Student: A tryptophan in a target loop lies against the first helix of a 65-residue minibinder. The target is a bacterial squalene cyclase C-terminal domain-containing protein.

Target sequence: MVRGDVASASLLGDAGTARGNTVWADAMAAIIADTSNDFYYGSDNDWRALNLGGAIRALVGTGYGRVYQDGVTAMLSDLISMIDADGSIGGWVQDTAYAVPAFNSVGRDSRAYANDLGRWLATQQTADGGWLEAGDEYPEVDGEALRALASTIGRHHMTGGFAYGQMGSHSWKHRANAPAVAFTG

Starting binder: MLTNEEKKAILRRRNKKHNEEKEKFEREIEELYASPDPDAQEYGEILEAVARVFFGHPVIRGVDK

Backbone model:
Amino acid sequence: MVRGDVASASLLGDAGTARGNTVWADAMAAIIADTSNDFYYGSDNDWRALNLGGAIRALVGTGYGRVYQDGVTAMLSDLISMIDADGSIGGWVQDTAYAVPAFNSVGRDSRAYANDLGRWLATQQTADGGWLEAGDEYPEVDGEALRALASTIGRHHMTGGFAYGQMGSHSWKHRANAPAVAFTG
Amino acid sequence: MLTNEEKKAILRRRNKKHNEEKEKFEREIEELYASPDPDAQEYGEILEAVARVFFGHPVIRGVDK
Repeated sequence: MVRGDVASASLLGDAGTARGNTVWADAMAAIIADTSNDFYYGSDNDWRALNLGGAIRALVGTGYGRVYQDGVTAMLSDLISMIDADGSIGGWVQDTAYAVPAFNSVGRDSRAYANDLGRWLATQQTADGGWLEAGDEYPEVDGEALRALASTIGRHHMTGGFAYGQMGSHSWKHRANAPAVAFTG
Repeated sequence: MLTNEEKKAILRRRNKKHNEEKEKFEREIEELYASPDPDAQEYGEILEAVARVFFGHPVIRGVDK
């Protein structure tokens, strides 16, 4: 399972630095970009949205998205296919939270997906500011959901300060009407 | 419609599969490091870095309790 976008991007950058120009970073990016790996990306994998979201973010955030444009496009298409009518990925806070930064990293054509997912996450936030997954609150899920909303709010900040619940509606698009997304770098 | 207990069973299965795959990676890395071939040892270092990306943080630790 690909662990969140920030850790993956940092490790790719560190590997490139440690080996000079790119040897380890290239090898890691190739392994991450291999969409034929059924364990990570196969349709029988209950948590594949986590891997898709993390992989897109890591490849795009480190510049390898330009090398693996077809792979990133395929990952985006798979992730889009998993979005339910309510704007969530399977009703899972964690899975939905992993997808938001991935769509935000790709650019303007994917913003409607990120906004729909983020809106659903906001509706799931409890009065105390956290999230419940399967009825319980977990620090990992809270952090991932907060990071997802932060990535969206940073693009659409309407007021100063902390404003997770204040995201403006002018950027919302229903995902059923959003255009197909292709990553071109 | 899944109940919370059915969802927790899924989350526990996610943790189990994560740990099983992590152990598989660790065994493969150990085999590479045991080789006298410097190329095998360098590949072991790359896989160890990849494992930190894929398995360095458990998904939801508390759900196993």

Tutor: That is the target's W92, touched by the binder's K7, I10 and L11. All structures here, and every verdict on binding, are computed rather than measured. Each mutant makes swaps in the incumbent, the best binder so far.

Student: Binder loop residue I60 rests on the target's Q94, Y138 and V141. Is I60L a stronger or weaker binder than the incumbent?

Tutor: A weaker one, by prediction. Leucine loses those contacts and only grazes the target's E140, suggesting that isoleucine's branching fits this spot better.

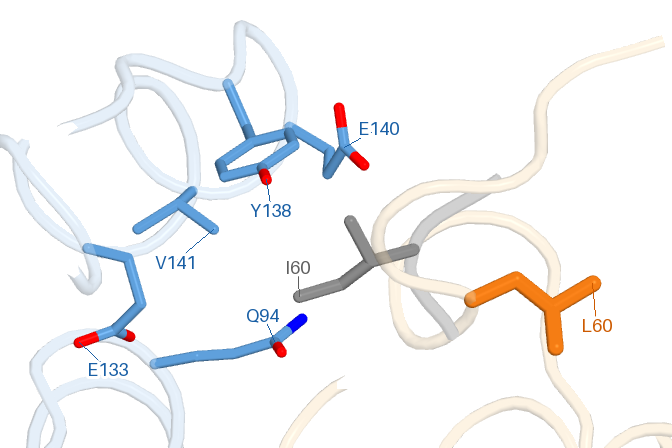
I60L, with the old side chain gray, the new one orange, and target residues including Q94, Y138 and V141 blue. These views use one predicted model apiece and draw its polar contacts as dashes; the text follows the consensus of the predictions, so the two can differ.

Student: R13 pairs with the target's D46, A49 touches its W24 and M28, and F54 its I32 and Y40. Would R13V+A49Y+F54H bind less well?

Tutor: Yes, far less well in the prediction, with no reliable placement. Crowding by tyrosine, a lost salt bridge or a more polar ring could each contribute.

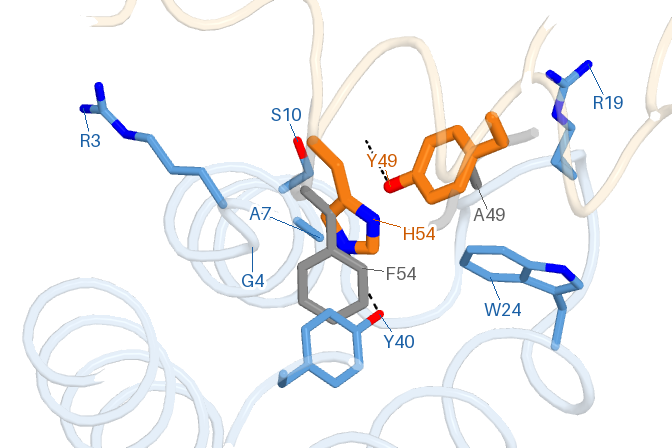
F54H and A49Y, with target residues including R19, W24 and Y40.

Student: In helix 1, F25 grazes the target's Y40, and E31 has no lasting contact. What is expected of F25E+E31A?

Tutor: It is expected to enhance binding and becomes the incumbent. E25 lies against the target's F39 and Y40 and hydrogen-bonds to Y40, while A31 stays uninvolved. That bond may explain the gain, though neither swap is tested alone.

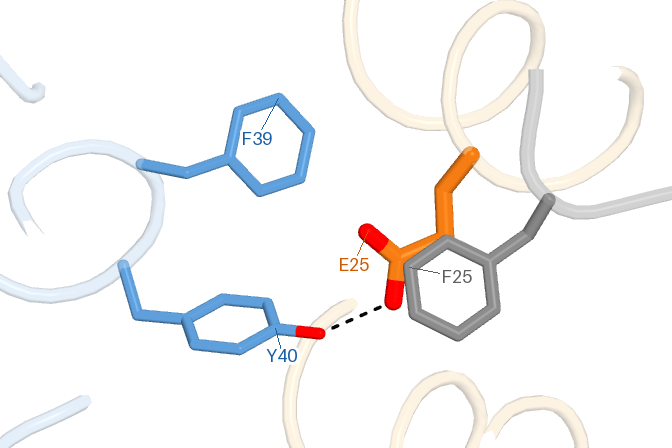
F25E with the target's F39 and Y40.

Student: K7 touches the target's W92 and A134. Binder loop residue P58 meets the target's R3, Y98, E140 and E144, with backbone hydrogen bonds to R3 and Q94. How does K7V+P58Y affect binding strength?

Tutor: Predicted strength drops sharply, and no trustworthy complex emerges. Valine may be too short, or the loop may need proline's rigidity.

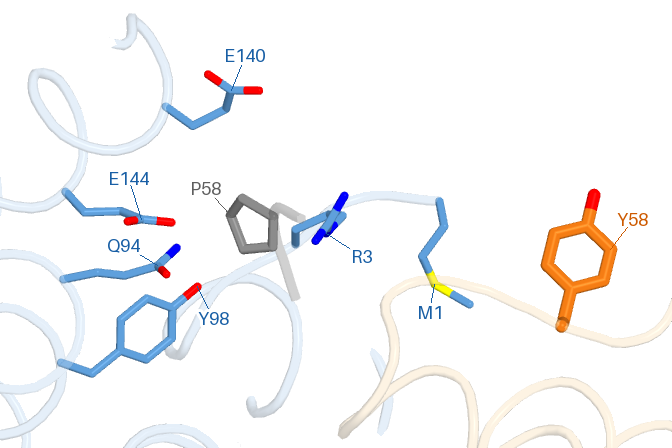
P58Y laid onto the earlier design's pose, with target residues including R3, Q94, Y98 and E140.

Student: F54, in helix 2, now sits among the target's I32, Y40, Y41 and N51. What does F54N do to affinity?

Tutor: It greatly reduces predicted affinity and leaves the binder's position uncertain. Small, polar asparagine probably cannot fill this largely hydrophobic pocket.

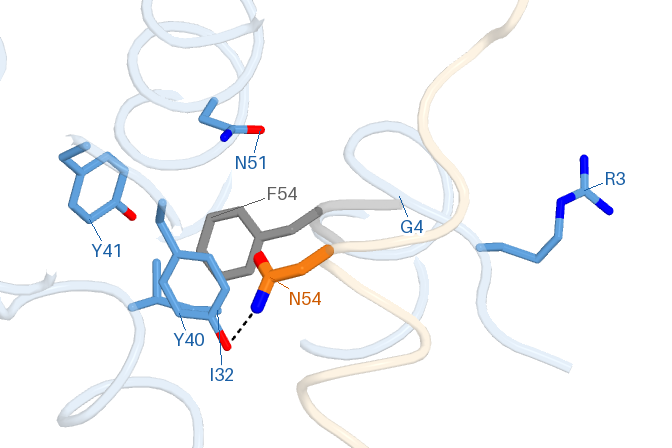
F54N with target residues including I32, Y40, Y41 and N51.

Student: H18, in helix 1, leans on the target's W47. Does H18Y give better affinity?

Tutor: Yes, better predicted affinity, so it is kept. Y18 still meets W47, as the binder's K17 and E21 now do, and V59 gains a backbone hydrogen bond to the target's Q94. The larger ring plausibly covers the tryptophan better.

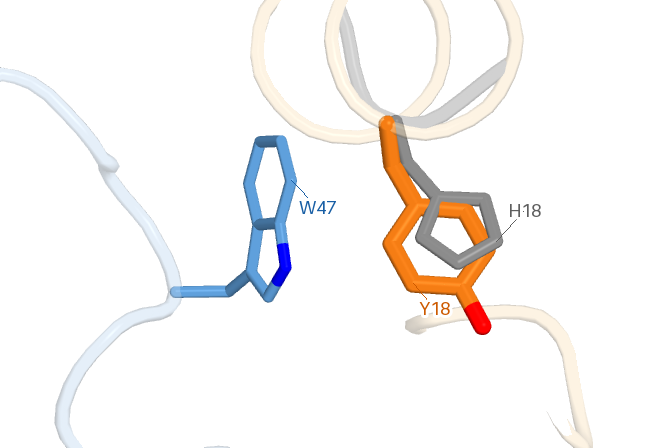
H18Y with the target's W47.

Student: R14, also in helix 1, touches the target's D46 and forms a salt bridge with its D95. Is the R14E mutant stronger or weaker?

Tutor: Much weaker, as modelled, with no dependable bound arrangement. Glutamate is probably repelled by both aspartates.

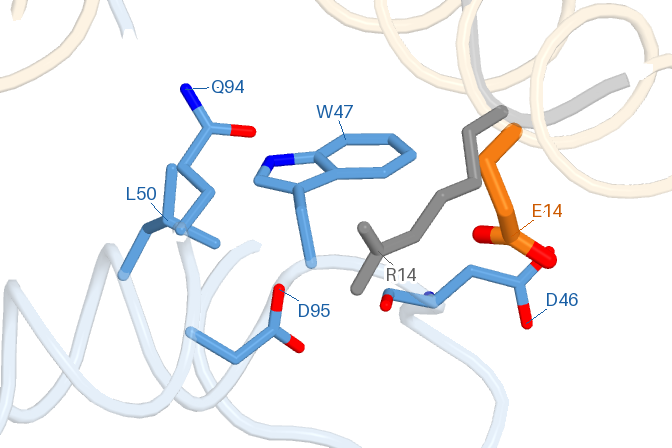
R14E laid onto the earlier design's pose, with target residues including D46 and D95.

Student: R52 in helix 2 touches the target's L11. R61 in the loop holds the target's E140 by a salt bridge and a backbone hydrogen bond. Would R52M+R61Q bind less well?

Tutor: No, about as well by prediction, so the incumbent stays. Methionine keeps the L11 contact, while glutamine hardly reaches E140. The salt bridge looks dispensable, unless methionine compensates.

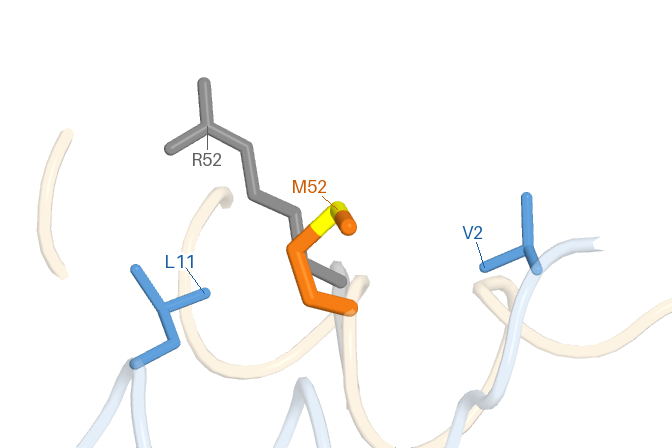
R52M with the target's V2 and L11.

Student: I46, in helix 2, lies on the target's W24, A27 and M28, and R52 on its L11. What should I expect from I46V+R52S?

Tutor: It is expected to diminish binding. Valine keeps the same partners, but serine only brushes L11, so position 52 may need a longer side chain.

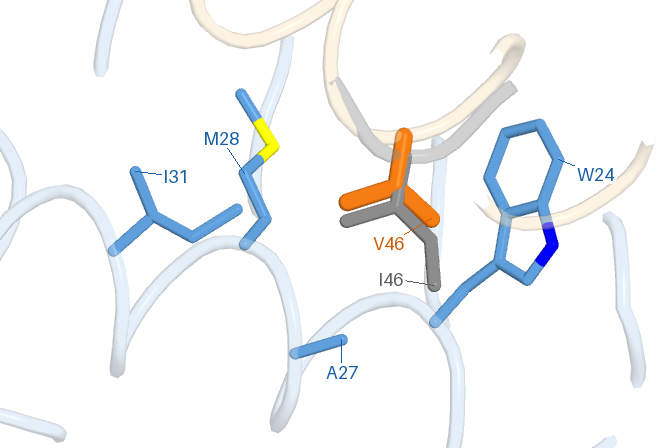
I46V with the target's W24, A27, M28 and I31.

Student: Y43, in helix 2, just skims the target's I31. What is the impact of Y43E?

Tutor: Computed binding strength decreases. Glutamate makes no persistent contact, but losing so faint a touch doesn't fully explain the result.

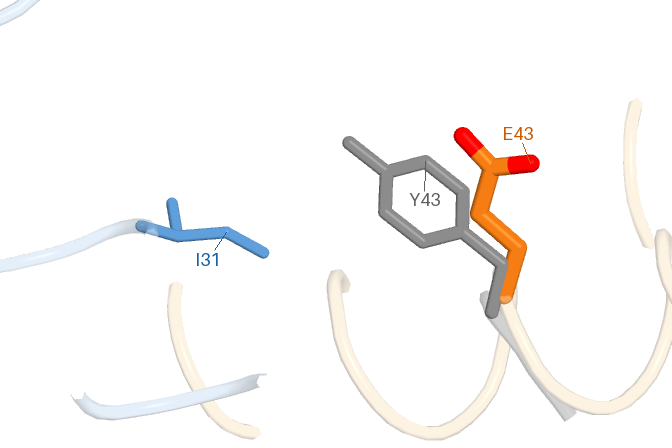
Y43E with the target's I31.

Student: Back to I46 on the target's W24, A27 and M28: what does I46V alone do to affinity?

Tutor: It leaves predicted affinity about the same, and isn't adopted. Valine holds the same contacts, which points to R52S as the likely cause of the earlier loss.

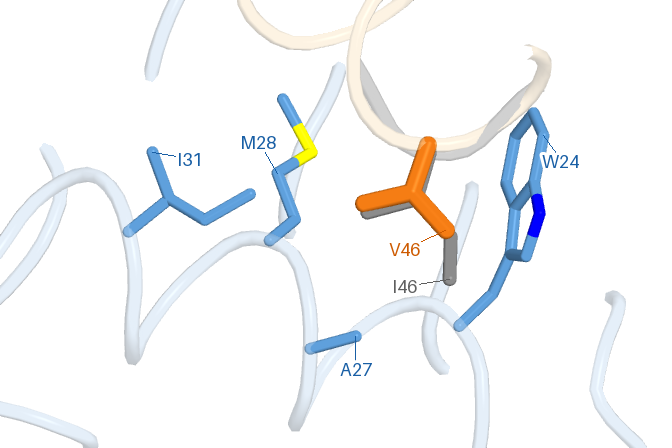
I46V with target residues W24, A27, M28 and I31.

Student: N19 in helix 1 has no regular partner, while R61 pairs with the target's E140 and V63 touches its Y138. Does N19L+R61E+V63I improve affinity?

Tutor: No, predicted affinity is poorer. L19 finds no partner, and I63 stays on Y138. E61 keeps the backbone bond but brings negative charge close to E140. Repulsion could contribute, as could an indirect effect of N19L.

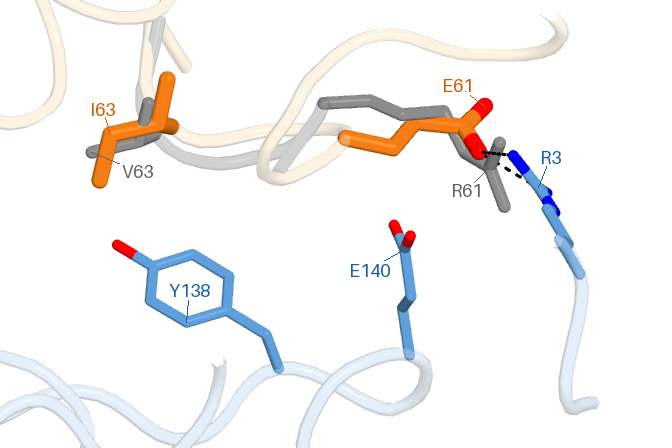
R61E and V63I with the target's R3, Y138 and E140.

Student: E45 forms a salt bridge with the target's R19 and touches its W24. V59 meets the target's W47 and bonds through the backbone to its Q94. Is E45K+V59P stronger or weaker?

Tutor: Neither; it is predicted to bind equivalently, so the incumbent stands. K45 loses the bridge but keeps W24, while P59 retains valine's contacts and adds the target's L50. The changes may cancel, or both may matter little.

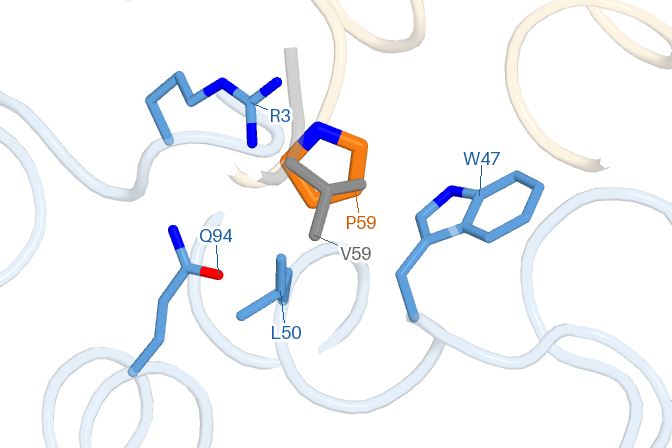
V59P with the target's R3, W47, L50 and Q94.

Student: E25 engages the target's F39 and Y40, E45 its R19 and W24, and V63 its Y138. Would E25W+E45D+V63M bind less well?

Tutor: Yes, far less well, as computed. W25 keeps the Y40 hydrogen bond but loses F39, D45 loses the salt bridge, and M63 stays on Y138. The binder's E21, V50 and I60 also lose contacts, so bulky tryptophan may shift the interface, though the blame can't be assigned to one swap.

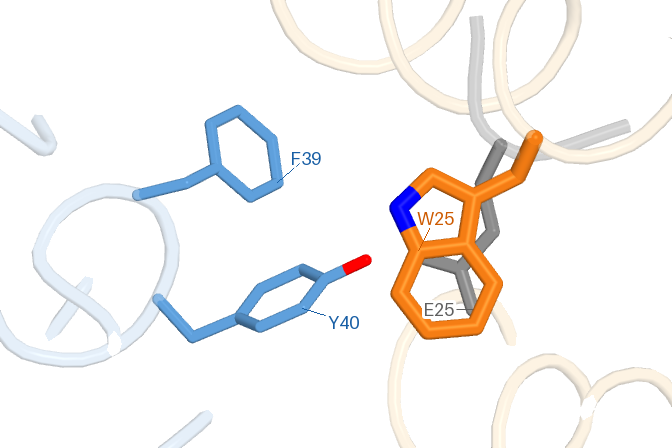
E25W with the target's F39 and Y40.

Student: E21, in helix 1, lies against the target's F39 and W47, with R61 still on its E140 and V63 on its Y138. What is the expected effect of E21A+R61E+V63I?

Tutor: It is expected to enhance binding, and all three swaps are kept. A21 retains both aromatic partners, E61 the backbone bond, and I63 the Y138 contact. The same loop swaps lost alongside N19L, so the difference probably lies in adding E21A or leaving out N19L. Alanine may avoid burying a charge against those rings.

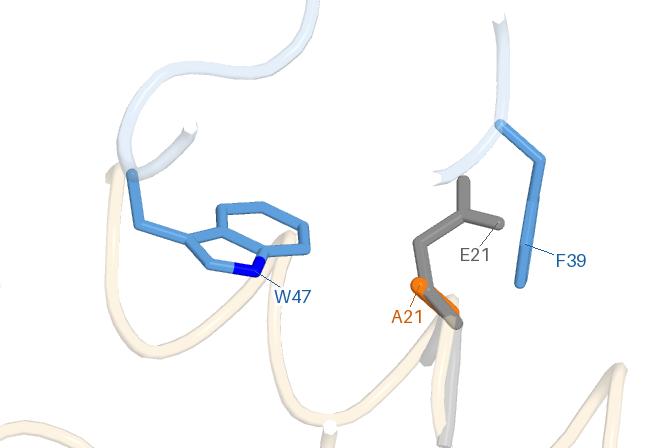
E21A with the target's F39 and W47.

Student: Which design is best overall?

Tutor: The one carrying H18Y+E21A+F25E+E31A+R61E+V63I, predicted to bind far better than the start, with a confidently modelled interface.

Final binder: MLTNEEKKAILRRRNKKYNEAKEKEEREIEALYASPDPDAQEYGEILEAVARVFFGHPVIEGIDK

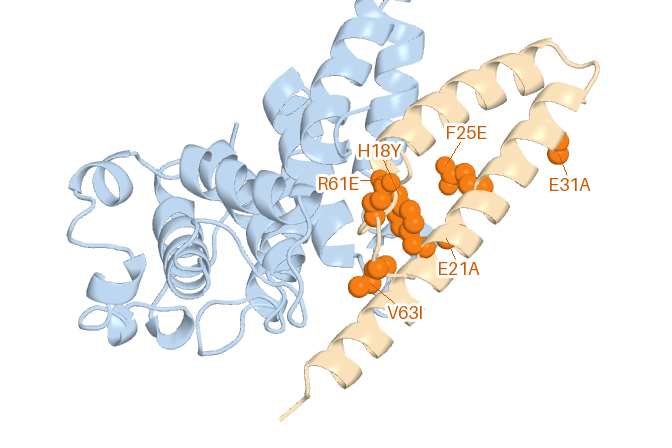
The final complex, with the target pale blue, the binder pale orange and side chains that differ from the start as orange spheres.

Student: What does this target want from a binder?

Tutor: On helix 1, the predictions favor positive R14 by the target's D46 and D95, and aromatic Y18 on its W47. Small A21 and hydrogen-bonding E25 suit the target's F39 and Y40 region, though that evidence comes from combined swaps. K7, I10 and L11 cover the target's W92.

On helix 2, they favor aromatic F54 in its pocket, tyrosine over glutamate at 43, isoleucine or valine at 46, and probably a long side chain at 52. In the loop, they favor isoleucine at 60, flanked by backbone bonds to the target's Q94 and E140.

The clearest things to avoid are negative charge at 14, a small polar residue at 54 and leucine at 60. Bulky replacements at 25, 49 and 58 are suspect too, although each appears only alongside other swaps.